Substitutions in a minibinder against the chaperone HybE

The target was the [NiFe]-hydrogenase assembly chaperone HybE from Rhodocyclales.

Target sequence: MSETLRKPAWTPPPVVHAGPHLDDPSRLIGDWFARVFAERMAGLPFLNPLLSVEVIGVRRVDGDWLGGLVTPWSVQLVLLPGGGTLWVDTPAGVRRRVALPVGELWFLADAGDEGLEAYQYCALGTSTEGFPDQAAARCFVAEALATVMAPPPGAPDAASPEPASPAVDRGRRALFGMGRRR

Starting minibinder sequence: MKFFKYLKENFVENFLKVYKKIKEFIKEEREKGNKKKLALGFLLIDQFINDFEITKSNILILMKFEKQ

Predicted starting complex, target first:
């Protein structure tokens, strides 16, 4: 049972010794969340029944794995260890800042059970109800991945409006245009 | 770009809608005496509130880079 009233939905195990995934973990992620759907979430009143579990665009980031995830109840980014420096072992239920090209974003550490040992995630919204089909949800998550992997525009530009498209040397900033007074 | 606009415009309304559905689920399972689903309901509402707070914080971070 939970020791506090605010523990995550699963009674997560302690932080496990999740060794790095040497190969793309997309299948492991998909299989685990499909099992979560079948065993716990199916039939709940806030699901979007037009959606199914789909892992999207998993790639190496600073030696670890970042990808997107669509489920009937959530759209999110997921981070898994790959032996790099982006993943930091974090107890389940603890929030951390993850340094992505766009900036440092909050992720929540979660522990799975038999099938996915540990992951950290960033919810991309509060409902999936607005997605009319899987393709819309997939595109939304793909755009979120692209957004967080693009550096922000440089220092706010007081005078010079410039590229709406990304065109930076290392950081690939400005994928979604110049942010400022915005 | 459309990602940020969509997320910002629907954020609170979507939260309230889902929050109500989870509360109704909890109320129904309490009436039925289904302890397993009632416990699930409480975990879900806690997780949903946490997800909302994290998403809100990340929206604010991302918005300081968005053009008008």
């Amino acid at each position: 049972m939970s020791e506090t009233l605010r523990k995550p939905a699963w009674t997560p195990p302690p932080v496990v010794h999740a060794g790095p995934h040497l190969d793309d973990p997309s299948r492991l992620i998909g299989d685990w969340f499909a099992r979560v759907f079948a065993e716990r979430m199916a039939g709940l009143p806030f699901l979007n029944p037009l959606l199914s579990v789909e892992v999207i665009g998993v790639r190496r980031v600073d030696g670890d794995w970042l990808g997107g995830l669509v489920t009937p109840w959530s759209v999110q980014l997921v981070l898994l260890p790959g032996g790099g420096t982006l993943w930091v072992d974090t107890p389940a239920g603890v929030r951390r800042r993850v340094a992505l090209p766009v900036g440092e974003l909050w992720f929540l550490a979660d522990a799975g059970d038999e099938g996915l040992e540990a992951y950290q995630y960033c919810a991309l919204g509060t409902s999936t109800e607005g997605f009319p089909d899987q393709a819309a949800a997939r595109c939304f998550v793909a755009e979120a991945l692209a957004t967080v992997m693009a550096p922000p525009p440089g220092a706010p530009d007081a005078a010079s409006p410039e590229p709406a498209s990304p065109a930076v040397d290392r950081g690939r900033r400005a994928l979604f245009g110049m942010g400022r007074r915005r | 770009m459309k990602f940020f606009k969509y997320l910002k415009e629907n954020f609170v309304e979507n939260f309230l809608k889902v929050y109500k559905k989870i509360k109704e689920f909890i109320k129904e399972e309490r009436e039925k005496g289904n302890k397993k689903k009632l416990a699930l309901g409480f975990l879900l509402i806690d997780q949903f509130i946490n997800d909302f707070e994290i998403t809100k914080s990340n929206i604010l971070i991302l918005m300081k880079f968005e053009k008008q």

All structures and binding outcomes described here were predicted by a model, not measured experimentally.

Round 1 introduced Y6G/N14S, and computed binding stayed about level, leaving the starting design as the running best. Glycine gave up the contact that Y6, in the binder's first helix, had made with target F140. In the second helix, N14 had rested against target S127, whereas serine only grazed target T126 and S127. The binder also moved, and the contacts did not explain why these losses were tolerated.

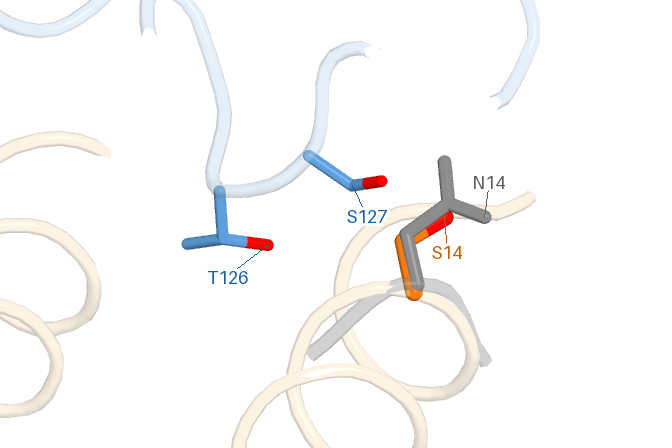
N14S beside target T126 and S127, with the old side chain in gray, the new one in orange and target residues in blue. Dashes in these pictures mark polar contacts in a single prediction; the discussion ignores those that don't recur across predictions.

Round 2 tried I54A in the third helix, which the calculation strongly favored, and this became the running best. Isoleucine had lain against target R95, W106 and L108, while alanine kept only W106. The binder resettled, losing some contacts but bringing its Y6, K21 and T55 against target F131, P45 and G125, respectively. Plausibly the branched side chain had been too bulky for this strand surface, and a methyl group let the helix sit better.

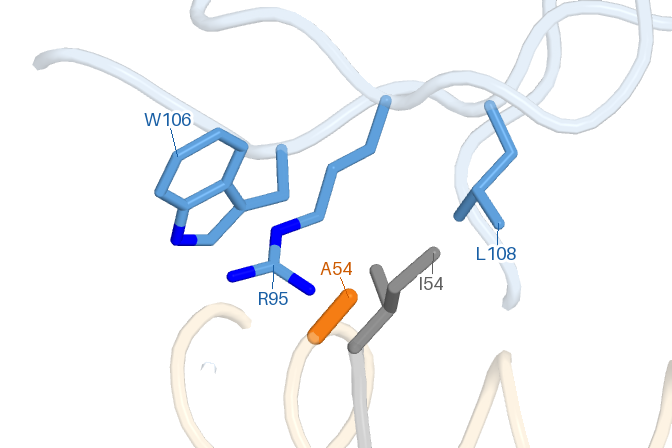
I54A with target R95, W106 and L108.

In round 3, F48L/F65I outperformed the running best in silico, and both third-helix substitutions were carried forward. L48 preserved the contact with target T126. F65 had spread across target V102, T147 and the stretch from A150 to P153, whereas I65 retained only P152. Elsewhere, binder F3 gained target T147, D51 gained A123 and A54 gained L108, although binder F11 lost target T126. Smaller aliphatic side chains may have improved the overall fit, but neither substitution was tested alone.

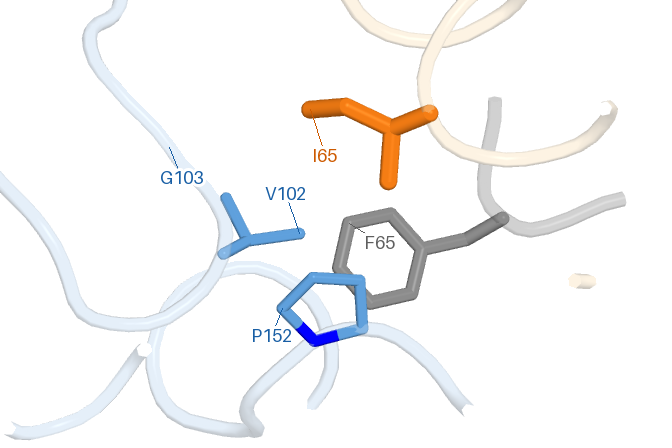
F65I with target V102, G103 and P152, the old binder superimposed on the new pose.

Round 4 brought K17F/D51P, and computed binding went down sharply. F17 leaned on target E129, which lysine had only skimmed, but offered no charge to complement it. D51 had hydrogen-bonded to target Y121 and touched A123; proline met target L108 instead. The hydrogen bonds from binder T55 and S57 to the target also disappeared. Proline lacks a backbone amide hydrogen and probably disturbed the third helix, though F17 may have shared the cost.

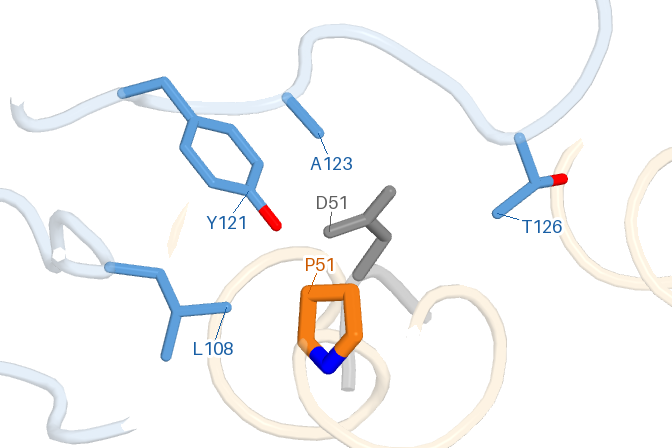
D51P among target L108, Y121, A123 and T126.

With L43N/E53D in round 5, predicted binding was essentially unchanged, and the running best stood. Both positions lay at the edge of the interface on the third helix. Asparagine lost leucine's faint contact with target R40, while aspartate, like glutamate, kept a negative charge in marginal contact with target R95. Neither side chain appeared to contribute much.

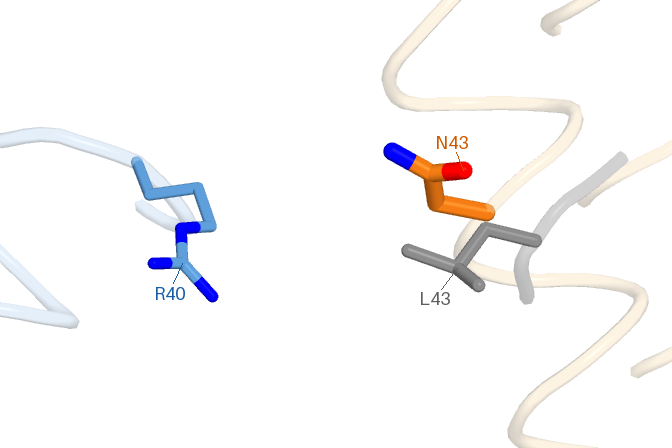
L43N near target R40.

Round 6 combined F3Q/K17R, a pair the calculation disfavored. F3 had nestled against F140, E143, A144 and T147 on a target helix, and glutamine held only F140. R17 formed a salt bridge with target E129, but the binder moved and its T55 lost the hydrogen bond to the backbone of target A123. A reasonable reading was that removing the ring from a largely nonpolar patch cost more than the salt bridge could return.

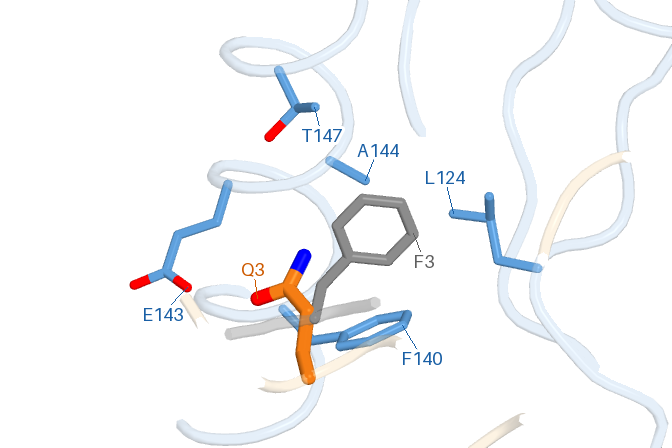
F3Q facing target L124, F140, E143, A144 and T147.

Round 7 tested L44F/N58D, which made the design much less likely to bind, by the model. Binder F44 kept leucine's contacts with target M41 and F46 and also reached W73. D58 retained the hydrogen bond to the backbone of target W106 and the contact with L105, but no longer packed against W106. Binder N14, V18 and A54 lost contacts too. Either crowding by the ring or a charge placed against the target backbone could have been responsible.

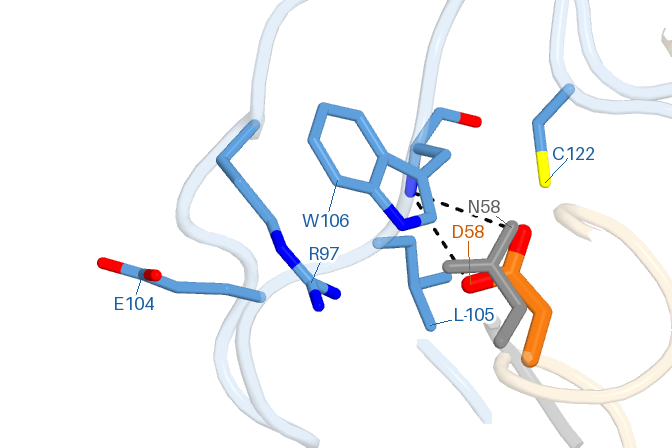
N58D with target R97, E104, L105, W106 and C122.

Round 8 made the single substitution L38Y, which performed about the same in silico and was not kept. Neither leucine nor tyrosine engaged the target consistently from this third-helix position, which probably explained the indifference.

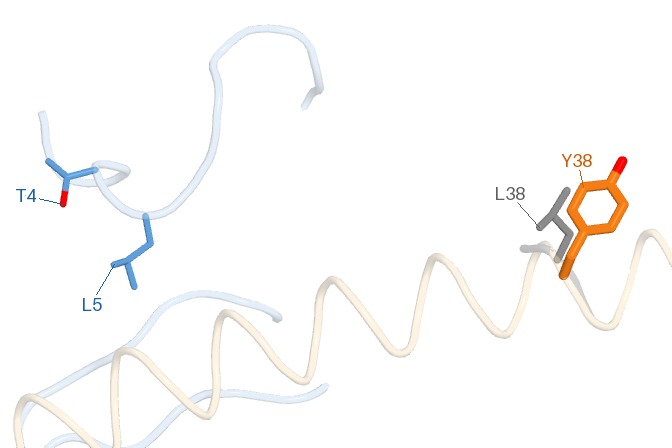
L38Y with target T4 and L5.

The substitutions in round 9, F3Y/I22L, were expected to reduce affinity. Tyrosine kept target F140 and A144 and picked up L124, but let go of E143 and T147. L22 touched target F46, just as isoleucine had. The added hydroxyl may have displaced the ring from its seat, although an effect of the altered branching at binder position 22 could not be excluded.

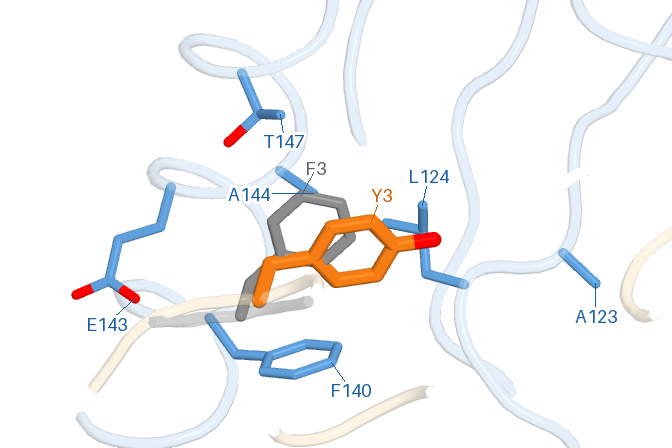
F3Y against target A123, L124, F140, E143, A144 and T147.

Round 10 tried F42Q, and the calculation showed no real preference, so the running best was retained. The third-helix phenylalanine had only brushed target L5, R6 and K7, and glutamine made no lasting contact. That glancing approach to the target's N-terminal segment seemed dispensable.

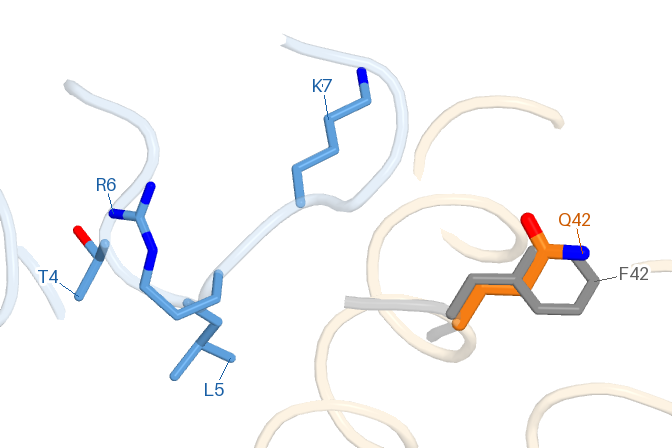
F42Q near target T4, L5, R6 and K7.

In round 11, F3Y/L62A underperformed by a wide margin in silico. Y3 made the same contacts as in round 9. L62, in the third helix, had fitted against target V102 and L105, and alanine reached neither; the hydrogen bond from binder S57 to target R95 also went. The steeper fall than with F3Y/I22L suggested that this hydrophobic patch needed a substantial side chain.

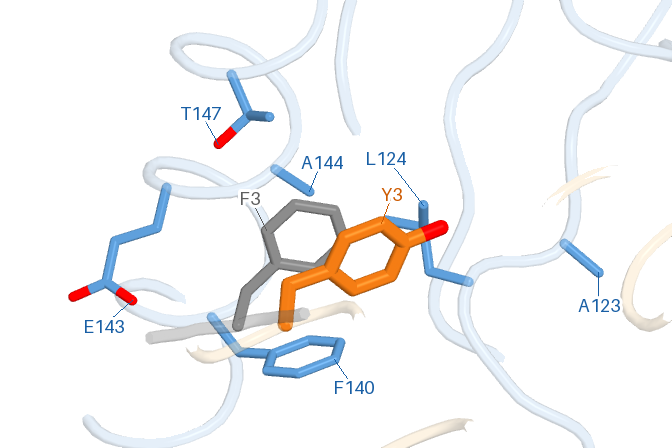
F3Y and the surrounding target residues A123, L124, F140, E143, A144 and T147.

Round 12 introduced L38Q/L62E, which was strongly disfavored by the calculation. Binder position 38 remained disengaged, while glutamate lost leucine's hold on target V102 and L105. The binder changed position, and its I61 came away from target L105 as well. Since position 38 had tolerated tyrosine, the likelier cause was again the loss of L62, this time to a carboxylate poorly suited to nonpolar neighbors.

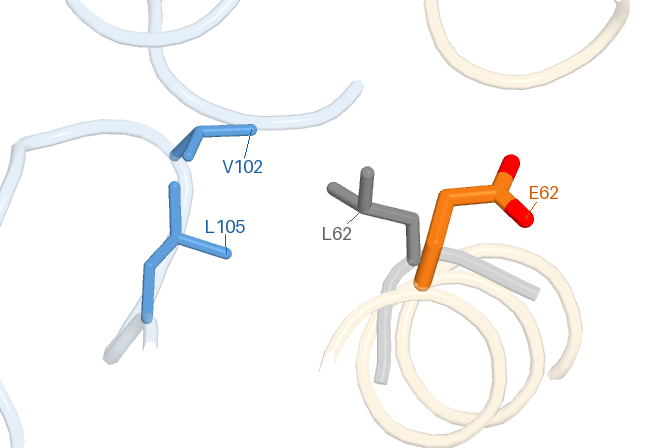
L62E opposite target V102 and L105.

Round 13 paired Y6Q/K17R, and computed binding went up, making this the running best. Glutamine maintained tyrosine's contact with target F140. Where K17 had hardly reached target E129, arginine lay against it, formed a salt bridge and also hydrogen-bonded to target S127. Its long side chain and guanidinium group seemed well matched to this polar loop, though the gain belonged to the pair. The result also pointed to F3Q as the liability in round 6.

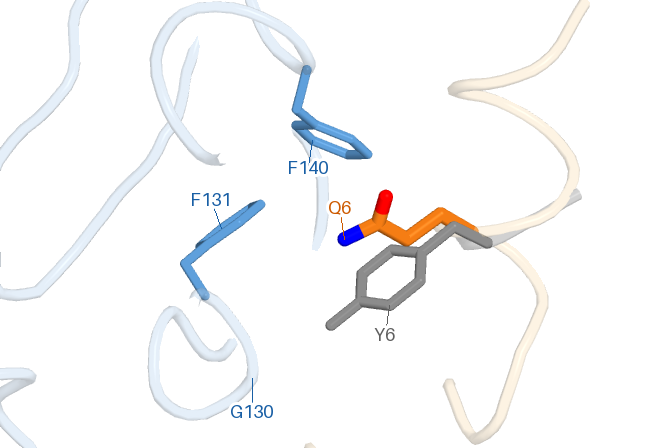
Y6Q with target G130, F131 and F140.

Round 14 tested K21G/L48Y, which was expected to reduce affinity greatly. K21 had stretched along target P45 and F46 and formed a salt bridge with E129; glycine left only faint contact with P45 and F46. Y48 stayed on target T126 and added a hydrogen bond to its backbone, while binder M1, F3 and Q6 lost contacts. Removing the lysine, weakening the second helix with glycine and restoring a ring at position 48 were all plausible costs.

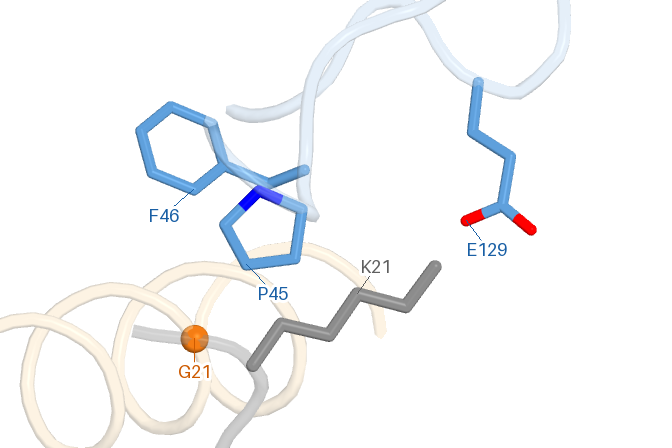
K21G beside target P45, F46 and E129.

With L7F/V18I in round 15, the design was less likely to bind, by the model. F7 kept leucine's contact with target L124 and extended to G125 and F140. I18 stayed on target S127 but exchanged F46 for E129, and binder F52 lost target T126. Trading an aromatic partner for a charged one would suit isoleucine poorly, and the extra bulk at either position may have disturbed the fit.

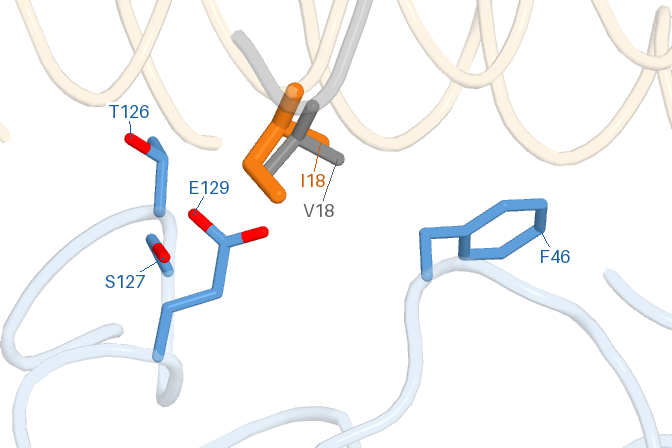
V18I with target F46, T126, S127 and E129.

The best design overall came from round 13 and carried Y6Q/K17R/F48L/I54A/F65I. It far outperformed the starting design in silico, and its interface was predicted with confidence.

Final sequence: MKFFKQLKENFVENFLRVYKKIKEFIKEEREKGNKKKLALGFLLIDQLINDFEATKSNILILMKIEKQ

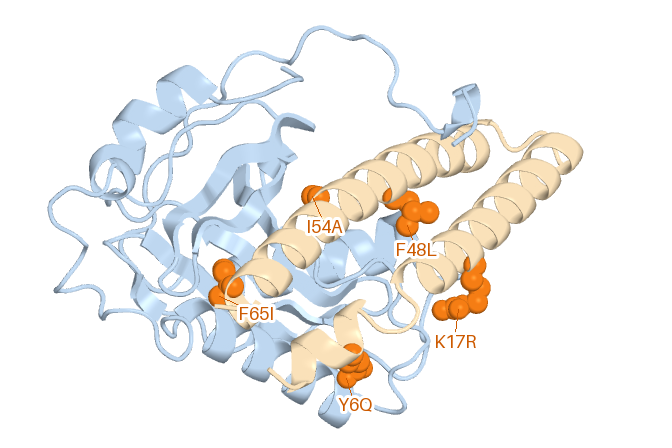
The whole final complex, with the target in pale blue, the binder in pale orange and side chains that differ from the start as orange spheres.

Taken together, the predictions favored a binder covering several nonpolar patches. Binder F3 lay on the target helix around F140 and A144, while I61, L62 and I65 covered the surface formed by target V102, L105 and P152. Binder V18, I22, F25 and L44 gathered around target M41 and the loop from L44 to F46. The favored polar contacts ran from binder R17 and K21, both positively charged, to target E129, and from binder D51, T55, S57 and N58, through hydrogen bonds, to target Y121, the A123 backbone, R95 and the W106 backbone, respectively.

The clearest predicted preference was for a small side chain, alanine, at binder position 54. Paired substitutions, which were harder to attribute, favored aliphatic residues at 48 and 65 and accommodated glutamine at 6, while positions 38, 42, 43 and 53 appeared permissive. With the same caution, the predictions argued against glutamine or tyrosine at 3, a small or charged residue at 62, glycine at 21, proline at 51, aspartate at 58, and extra bulk at 7, 18 or 44, even where it added contacts.